Researcher: The target is the CENP-V/GFA domain-containing protein from Phlebiopsis gigantea, possibly one domain of it. Its sequence: MASTQDPETKTYAGGCHCGRFRFTYPHAPFDDGQHDVCSCNCSICSKQGILWIYVPEDRFGFTRGGFDKLTSYNFNKKVISHYFCSTCGVACACIAGPMNVVAVNVRTLEGVELGNLKLKPFDGKSLP
The binder is a nanobody, numbered sequentially along the chain, and it is the first template: EVQLVESGGGLVQAGGSLRLSCVASGIDLNDYGFAWYRQPPGNERDWVATILPWATIYADSVKGRFTVSRDNAKNTLYLQMNSLEPEDTATYYCWDLLYQIWGQGTLVTVSS

Modelled complex:
């Protein structure tokens, strides 16, 4: 697992609002205007205001809770599983199996300068 | 319509190199995540690499020998495979996160 760690990584801490779920997210700094952050316009992402960033599955770690305790929501071909806290409603992550990654909701990460993000539009609304 | 077409496979001797291509049509590579997989003869598909806007992640078995790159003007992903070994023999596939589709694959055979 540690063999894929980038030497310039920063460890972000995050979680839901109520604290039932906490996790770490090692990643190069992405709020410096130099990394693309996904801004999806599909119906669920628009309703939740989600911004996505991706990490390898082996770099994402819960410090409290786990995917087995998050509530999953699957729609549209059921390949993508959206995970949210059923207590406070915060959308935490999603998984698309063949990608071998976790997409993390950037808004759950602490210390992120949201105004400095380089947003890359993703047209999820046009998906079948 | 959205398509992924792999090419560049063939027969190569151990220690050799090959460069695979995955040409995308109907999708812009700049905005999406992709994966390379391989299926050895008679076996299940194995993950090779994941391509993200800000990172590329490799399976331990190929790290240091395989490199992913992209040419956004040609809408093409590349898999450069160096120091090939007989166990790298497989049909190689690319997969697209946006539409969740696989290409048809390209066969790589590494002979000793």
């Amino acid at each position: 697992m540690a063999s894929t760690q980038d030497p310039e990584t920063k460890t972000y801490a995050g979680g839901c609002h109520c604290g039932r779920f906490r996790f770490t997210y090692p990643h190069a700094p992405f709020d410096d205007g130099q990394h693309d952050v996904c801004s999806c316009n599909c119906s669920i992402c628009s309703k939740q205001g989600i911004l996505w960033i991706y990490v390898p599955e082996d770099r994402f770690g819960f410090t409290r809770g786990g995917f087995d305790k998050l509530t999953s929501y699957n729609f549209n071909k059921k390949v993508i599983s959206h995970y949210f806290c059923s207590t406070c409603g915060v959308a935490c992550a999603c998984i698309a199996g063949p990608m071998n990654v976790v997409a993390v909701n950037v808004r759950t990460l602490e210390g992120v300068e949201l105004g400095n993000l380089k947003l890359k539009p993703f047209d999820g609304k046009s998906l079948p | 319509e959205v398509q992924l077409v792999e090419s560049g496979g063939g027969l190569v001797q151990a220690g050799g190199s090959l460069r695979l291509s995955c040409v995308a049509s109907g999708i812009d590579l700049n905005d999406y995540g992709f994966a390379w997989y391989r299926q050895p003869p008679g076996n299940e598909r194995d993950w090779v690499a994941t391509i993200l806007p800000w990172a590329t992640i490799y399976a331990d078995s190929v790290k240091g020998r395989f490199t992913v790159s992209r040419d956004n003007a040609k809408n093409t992903l590349y898999l450069q495979m160096n120091s090939l070994e007989p166990e790298d023999t497989a049909t190689y596939y690319c997969w697209d996160l946006l539409y969740q589709i696989w290409g048809q694959g390209t066969l790589v055979t590494v002979s000793s």
What do the reported effects rest on?

Modeller: Structures and effects alike are computed, not measured: each effect comes from how a structure prediction model scores the interface.

Researcher: The first mutant carries two substitutions, T50V in CDR2 and Q100K in CDR3. What do the old residues do?

Modeller: The side chain of T50 hydrogen-bonds to the backbone of the target's M99 and also touches M99 and V101. Q100 rests against the target's V79. With both replaced, predicted binding is weaker, so the template stays. The model finds no reliable placement for this mutant, which leaves its new contacts unread. Valine is close to threonine in size but has no hydroxyl, so a lost hydrogen bond probably contributes; the share due to Q100K is unknown.

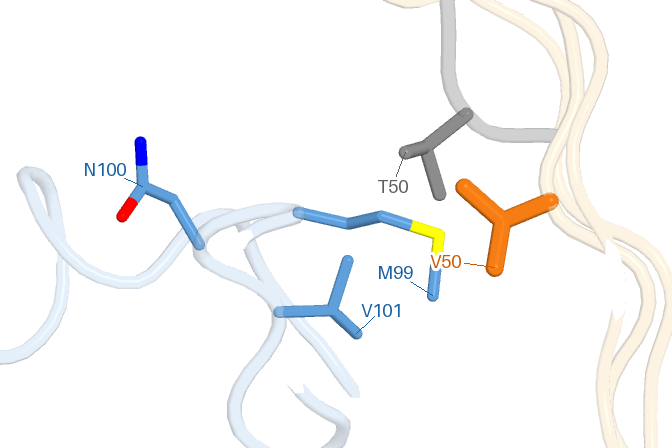
T50V close-up with the target's M99, N100 and V101; the old side chain is gray, the new one orange and the target blue. Each close-up shows one of several predicted models, with close polar atoms joined by dashes; the description keeps to bonds found in a majority of the models.

Researcher: Next, G33Y alone, in CDR1. Does a large aromatic side chain help there?

Modeller: G33 merely grazes the target's M99. Predicted binding is essentially unchanged, and the template is kept. Y33 does lie against the target's M99 and F122, so the added aromatic contact seems to bring no net gain.

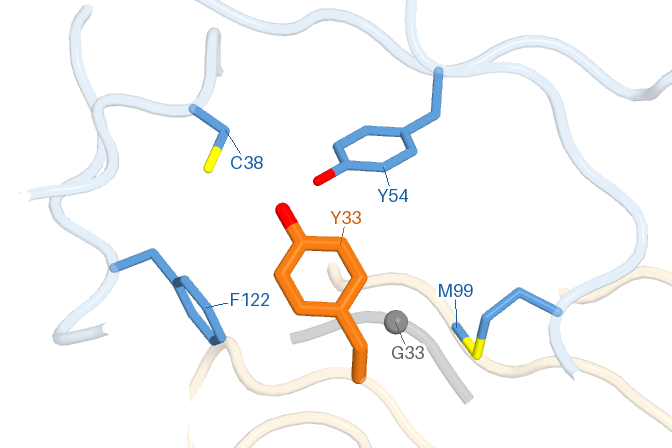
G33Y close-up, with the target's C38, Y54, M99 and F122 drawn.

Researcher: What about Y32R with G33L, neighbours in CDR1?

Modeller: In the template, Y32 just reaches the target's F122 and G33 just reaches M99. The modelled interaction comes out level with the template, which is retained. R32 finds no lasting partner on the target, while L33 settles against F122, and the binder's L97 picks up the target's A96. The gains and the loss may offset each other, though the pair can't be separated.

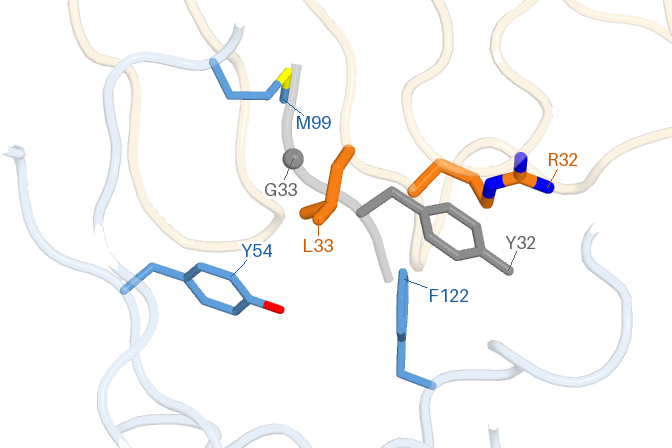
Y32R and G33L close-up, with the target's Y54, M99 and F122 drawn.

Researcher: Now D31Y in CDR1 together with L97W in CDR3. What is at stake?

Modeller: L97 sits against the target's M99, and D31 lies at the edge of F122. The modelled interaction gets weaker, and the template doesn't change. No dependable pose emerges, so the new contacts are unknown. Tryptophan is much bulkier than leucine and may not fit at 97, but D31Y could equally be responsible.

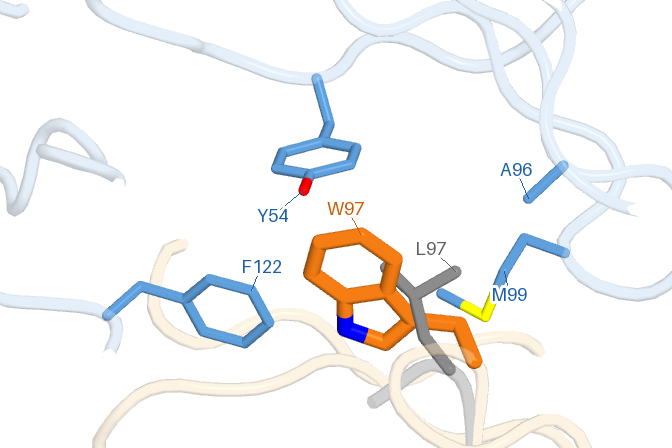
L97W close-up, the mutant laid onto the template's pose, with the target's Y54, A96, M99 and F122 drawn.

Researcher: F34S swaps a large aromatic in CDR1 for a small polar residue. What does F34 touch?

Modeller: Only the fringe of the target's M99. Predicted binding stays where it was, and so does the template. S34 keeps the same marginal contact. Elsewhere, the binder's Y37 no longer rests on the target's P98, nor Q100 on V79. A residue with so little contact probably has little to lose.

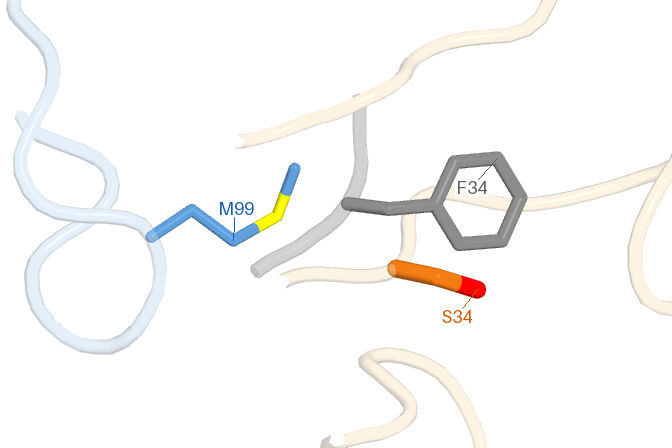
F34S close-up, with the target's M99 drawn.

Researcher: Back to position 50, this time with T50I as the only substitution.

Modeller: T50 still has its side-chain hydrogen bond to the backbone of the target's M99, and its contacts with M99 and V101. Predicted binding is weaker, and the template remains. Again the model offers no trustworthy pose. Isoleucine, like valine, has no hydroxyl to replace that hydrogen bond, which is the likely reason. Here no second substitution clouds the result.

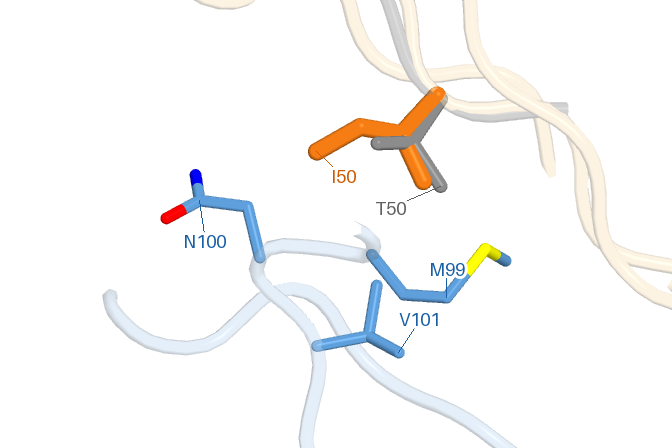
T50I close-up, the mutant laid onto the template's pose, with the target's M99, N100 and V101 drawn.

Researcher: Y32H and L97Y come together next. Does a tyrosine suit position 97?

Modeller: L97 touches the target's M99, and Y32 skims F122. The mutant is predicted to bind about as well as the template, which is kept. Y97 spreads over the target's V79, I80 and M99, and H32 now skims L127 instead. Tyrosine's larger ring can evidently reach more of this patch, yet the wider contact brings no gain in predicted binding.

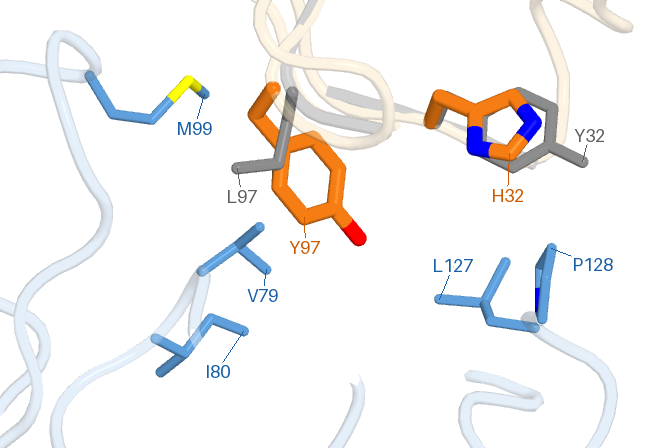
L97Y and Y32H close-up, the template's binder laid onto the new pose, with the target's V79, I80, M99, L127 and P128 drawn.

Researcher: D28R reverses a charge in CDR1. Is D28 near the target at all?

Modeller: It has no lasting contact there. Even so, the modelled interaction gets stronger, and D28R becomes part of the template. R28 has no lasting target contact either, so the contacts don't explain the gain. The charge change may act at longer range, but the model shows no partner for it.

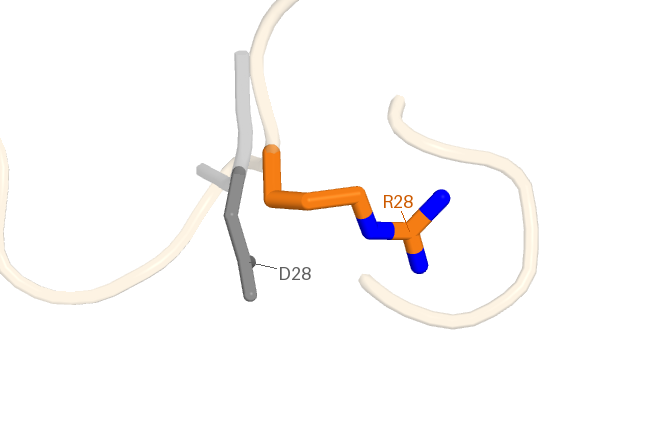
D28R close-up, the earlier binder laid onto the new pose, with no target residue near enough to be drawn.

Researcher: On that new template, F34P in CDR1 is paired with L52I in CDR2. What does L52 contribute?

Modeller: L52 lies against the target's Y54 and M99, while F34 only brushes M99. Predicted binding is weaker, and the D28R template stands. The binder takes a different pose: I52 meets the target's Y54, P56 and V101, and P34 has no steady contact. With the whole pose moved, neither substitution can be singled out. Proline's rigidity may play a part.

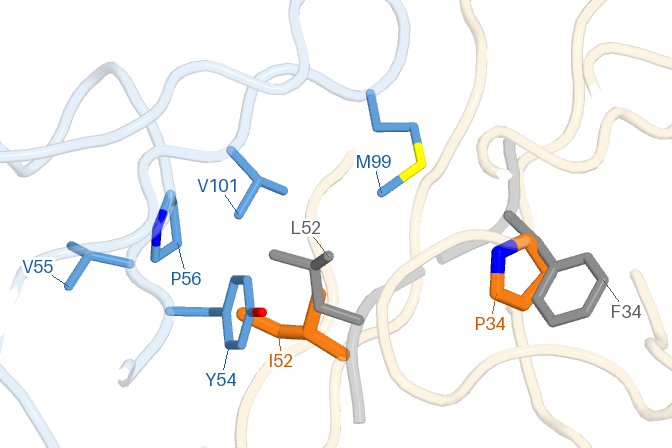
L52I and F34P close-up, the template's binder laid onto the new pose, with the target's Y54, V55, P56, M99 and V101 drawn.

Researcher: L52P tests the same CDR2 position, now with A35L in CDR1.

Modeller: L52 has the contacts just described, and A35 slightly touches the target's P98. The modelled interaction gets much weaker, so nothing is carried forward. The mutant has no pose firm enough to read. Proline restricts the backbone and leucine is larger than alanine; either could disturb the fit, and the pair leaves the question open.

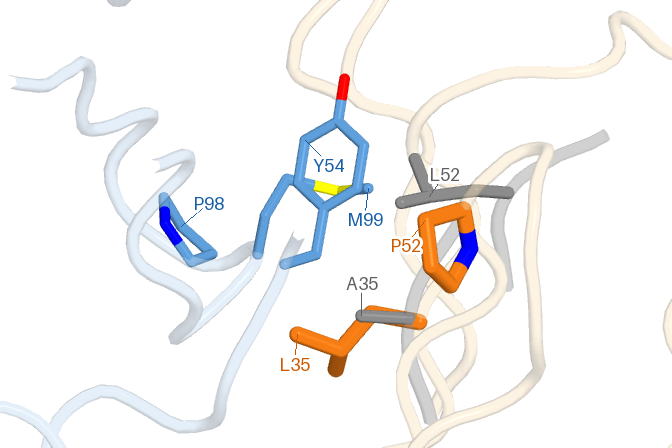
L52P and A35L close-up, the mutant laid onto the template's pose, with the target's Y54, P98 and M99 drawn.

Researcher: Y32L in CDR1 and A55S in CDR2 are next. What do those two do in the template?

Modeller: Y32 rests on the target's L127, and A55 has no steady contact. Predicted binding is stronger, and both substitutions join D28R in the template. L32 nestles among the target's I80, F122 and L127, while S55 meets Y54. The binder's W54 also shifts, leaving the target's Y54 and F122 for D36 and a hydrogen bond to the backbone of K120. A greasy leucine suits a largely greasy patch, but the gain belongs to the pair.

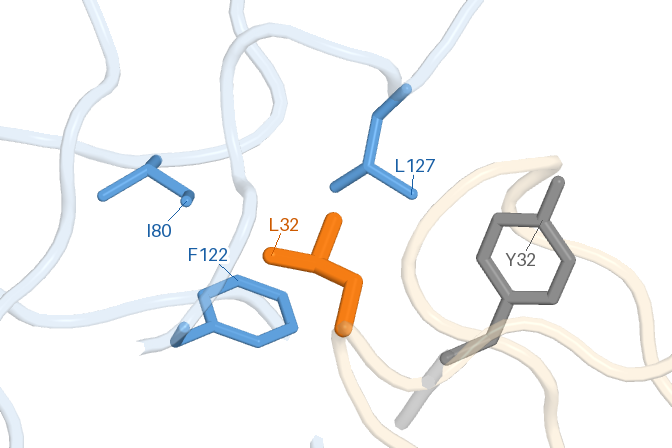
Y32L close-up, with the target's I80, F122 and L127 drawn.

Researcher: From there, P53V in CDR2 and Q100A in CDR3. What do P53 and Q100 touch?

Modeller: P53 sits against the target's C38 and F122, and Q100 against V79. Predicted binding is far weaker, leaving the template as it was. V53 drops both contacts and just grazes K120, whereas A100 still touches V79. The binder's W54 also loses its hydrogen bond to the backbone of K120. That points towards P53 as the more costly loss, though only a single substitution could confirm it.

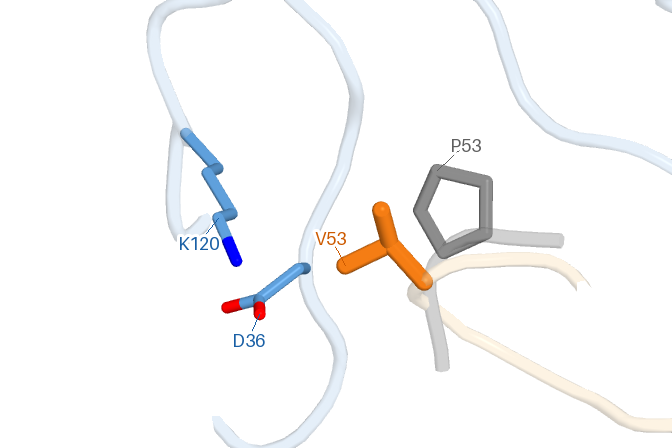
P53V close-up, the template's binder laid onto the new pose, with the target's D36 and K120 drawn.

Researcher: G33Y returns, now accompanied by L98Y in CDR3.

Modeller: G33 again only skims the target's M99, and L98 lies on P128. The modelled interaction gets weaker, and the template holds. Y33 gains a hydrogen bond to the target's Y54 and touches Y54, M99 and F122; Y98 moves to L127. Meanwhile the binder's D31 and L32 both lose F122, and L52 loses M99. The bulky newcomers may displace contacts that were already good.

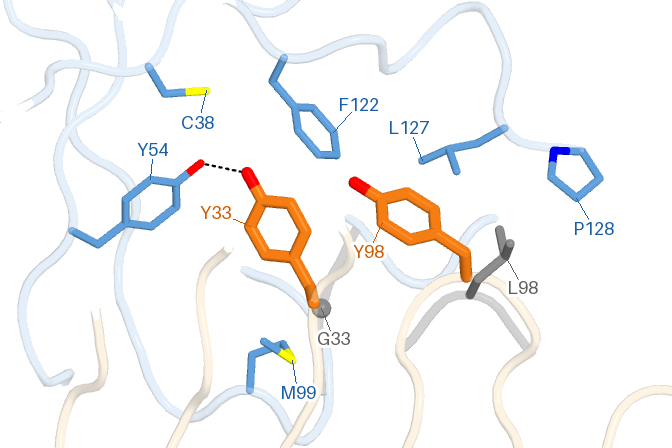
L98Y and G33Y close-up, with the target's C38, Y54, M99, F122, L127 and P128 drawn.

Researcher: W95S and Y99W both fall in CDR3. How much does W95 do?

Modeller: It covers the target's P98 and M99, while Y99 barely meets P128. Predicted binding drops sharply, and the template is unchanged. No pose is clear enough to show new contacts. Serine is far too small to replace tryptophan's broad surface, a likely cause, although Y99W changes at the same time.

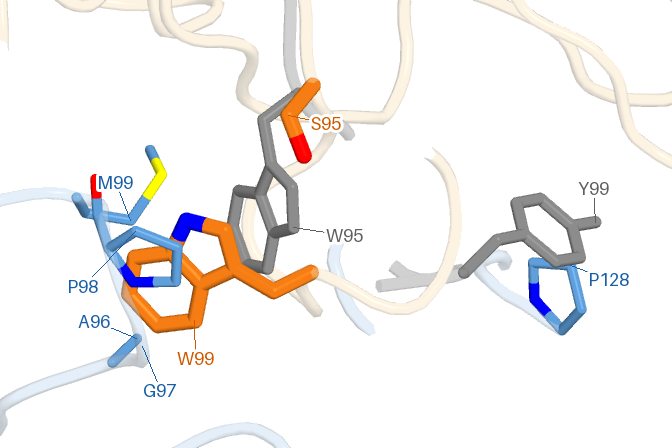
Y99W and W95S close-up, the mutant laid onto the template's pose, with the target's A96, G97, P98, M99 and P128 drawn.

Researcher: What of D31V in CDR1 with I57W in CDR2?

Modeller: D31 touches the target's F122, and I57 touches Y54, P56 and V101. The modelled interaction becomes much weaker, so the template stays. W57 keeps all three contacts and adds V55, but V31 only skims F122 and L127. The binder's L32 loses F122, and W54 gives up D36 and its hydrogen bond to K120's backbone, returning to the target's Y54 and F122. Tryptophan's bulk may force that rearrangement; D31V can't be excluded.

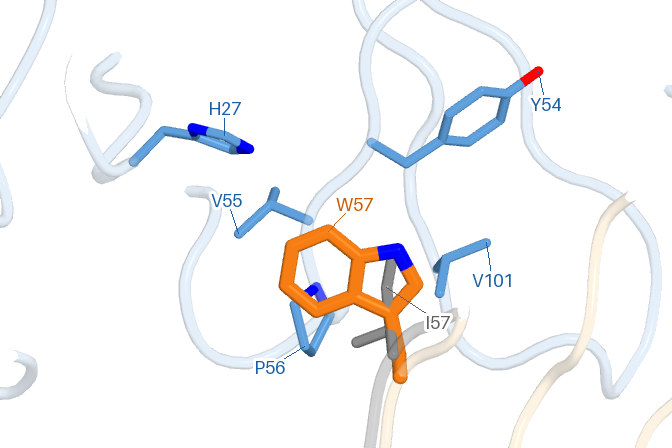
I57W close-up, with the target's H27, Y54, V55, P56 and V101 drawn.

Researcher: L32V and F34Y, both in CDR1, make a gentler change. Does the shape at 32 matter?

Modeller: L32 contacts the target's I80, F122 and L127; F34 just touches M99. Predicted binding is weaker, and the template survives. V32 keeps only L127, and Y34 stays marginal. W54 again leaves D36 and K120 for the target's Y54 and F122. Valine is shorter than leucine and probably fills the site less well, with F34Y as a possible second cause.

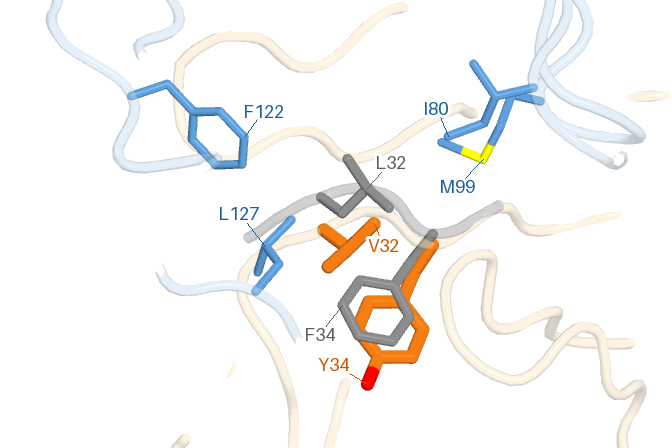
L32V and F34Y close-up, with the target's I80, M99, F122 and L127 drawn.

Researcher: L52V and I57L, both in CDR2, form the next pair. What do the old residues touch?

Modeller: L52 touches the target's Y54, M99 and V101, and I57 touches Y54, P56 and V101. With this pair, predicted binding is stronger, and both enter the template. V52 keeps only Y54, L57 adds V55 to its earlier contacts, and S55 lets go of Y54. The contacts don't clearly explain the gain: some are lost, and W57 also reached V55 in a much weaker mutant.

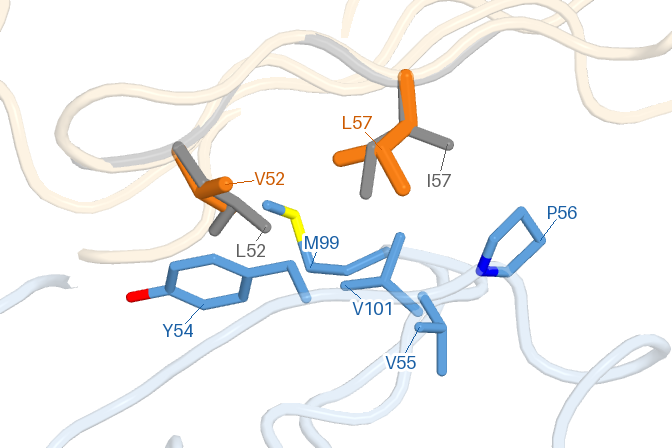
I57L and L52V close-up, with the target's Y54, V55, P56, M99 and V101 drawn.

Researcher: Which design is the overall best, then?

Modeller: The latest template, carrying D28R, Y32L, L52V, A55S and I57L. Its predicted binding is far stronger than the starting design's, with moderate confidence in the modelled interface. Its sequence: EVQLVESGGGLVQAGGSLRLSCVASGIRLNDLGFAWYRQPPGNERDWVATIVPWSTLYADSVKGRFTVSRDNAKNTLYLQMNSLEPEDTATYYCWDLLYQIWGQGTLVTVSS

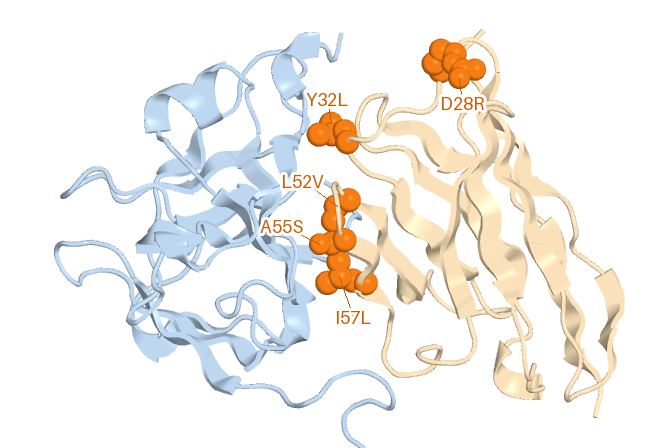
The whole final complex, target pale blue and binder pale orange, with side chains that differ from the start as orange spheres.

Researcher: What does this target want from a binder?

Modeller: The predictions favor a mostly greasy surface with a few well-placed polar contacts. At 50 they favor threonine, whose side chain bonds to the backbone of the target's M99; valine and isoleucine both do worse, and isoleucine does so alone. At 95 they favor a broad tryptophan over the target's P98 and M99, and at 53 proline against C38 and F122, though both lessons come from paired substitutions.

At 32, leucine suits the target's I80, F122 and L127, with valine apparently too short. At 52 and 57, the modest greasy pair of valine and leucine does best. Proline at 52 and tryptophan at 57 appear in much weaker mutants, each with a partner that shares the doubt. W54 is never substituted, but in the final model it touches D36, C38, K120 and P121 and hydrogen-bonds to the backbone of K120 and P121, so it is worth keeping. So is D60, which forms a salt bridge with the target's R59.

Leucine at 97 is a sound choice: tyrosine is tolerated alongside Y32H, while tryptophan appears in a weaker mutant. Arginine is favored over aspartate at 28, for reasons the contacts don't show. What to avoid is bulk added for its own sake: G33Y gains contacts without gaining predicted binding, and I57W gains one in a mutant that is much weaker. More contact isn't automatically better; keeping the good contacts in place seems to matter more.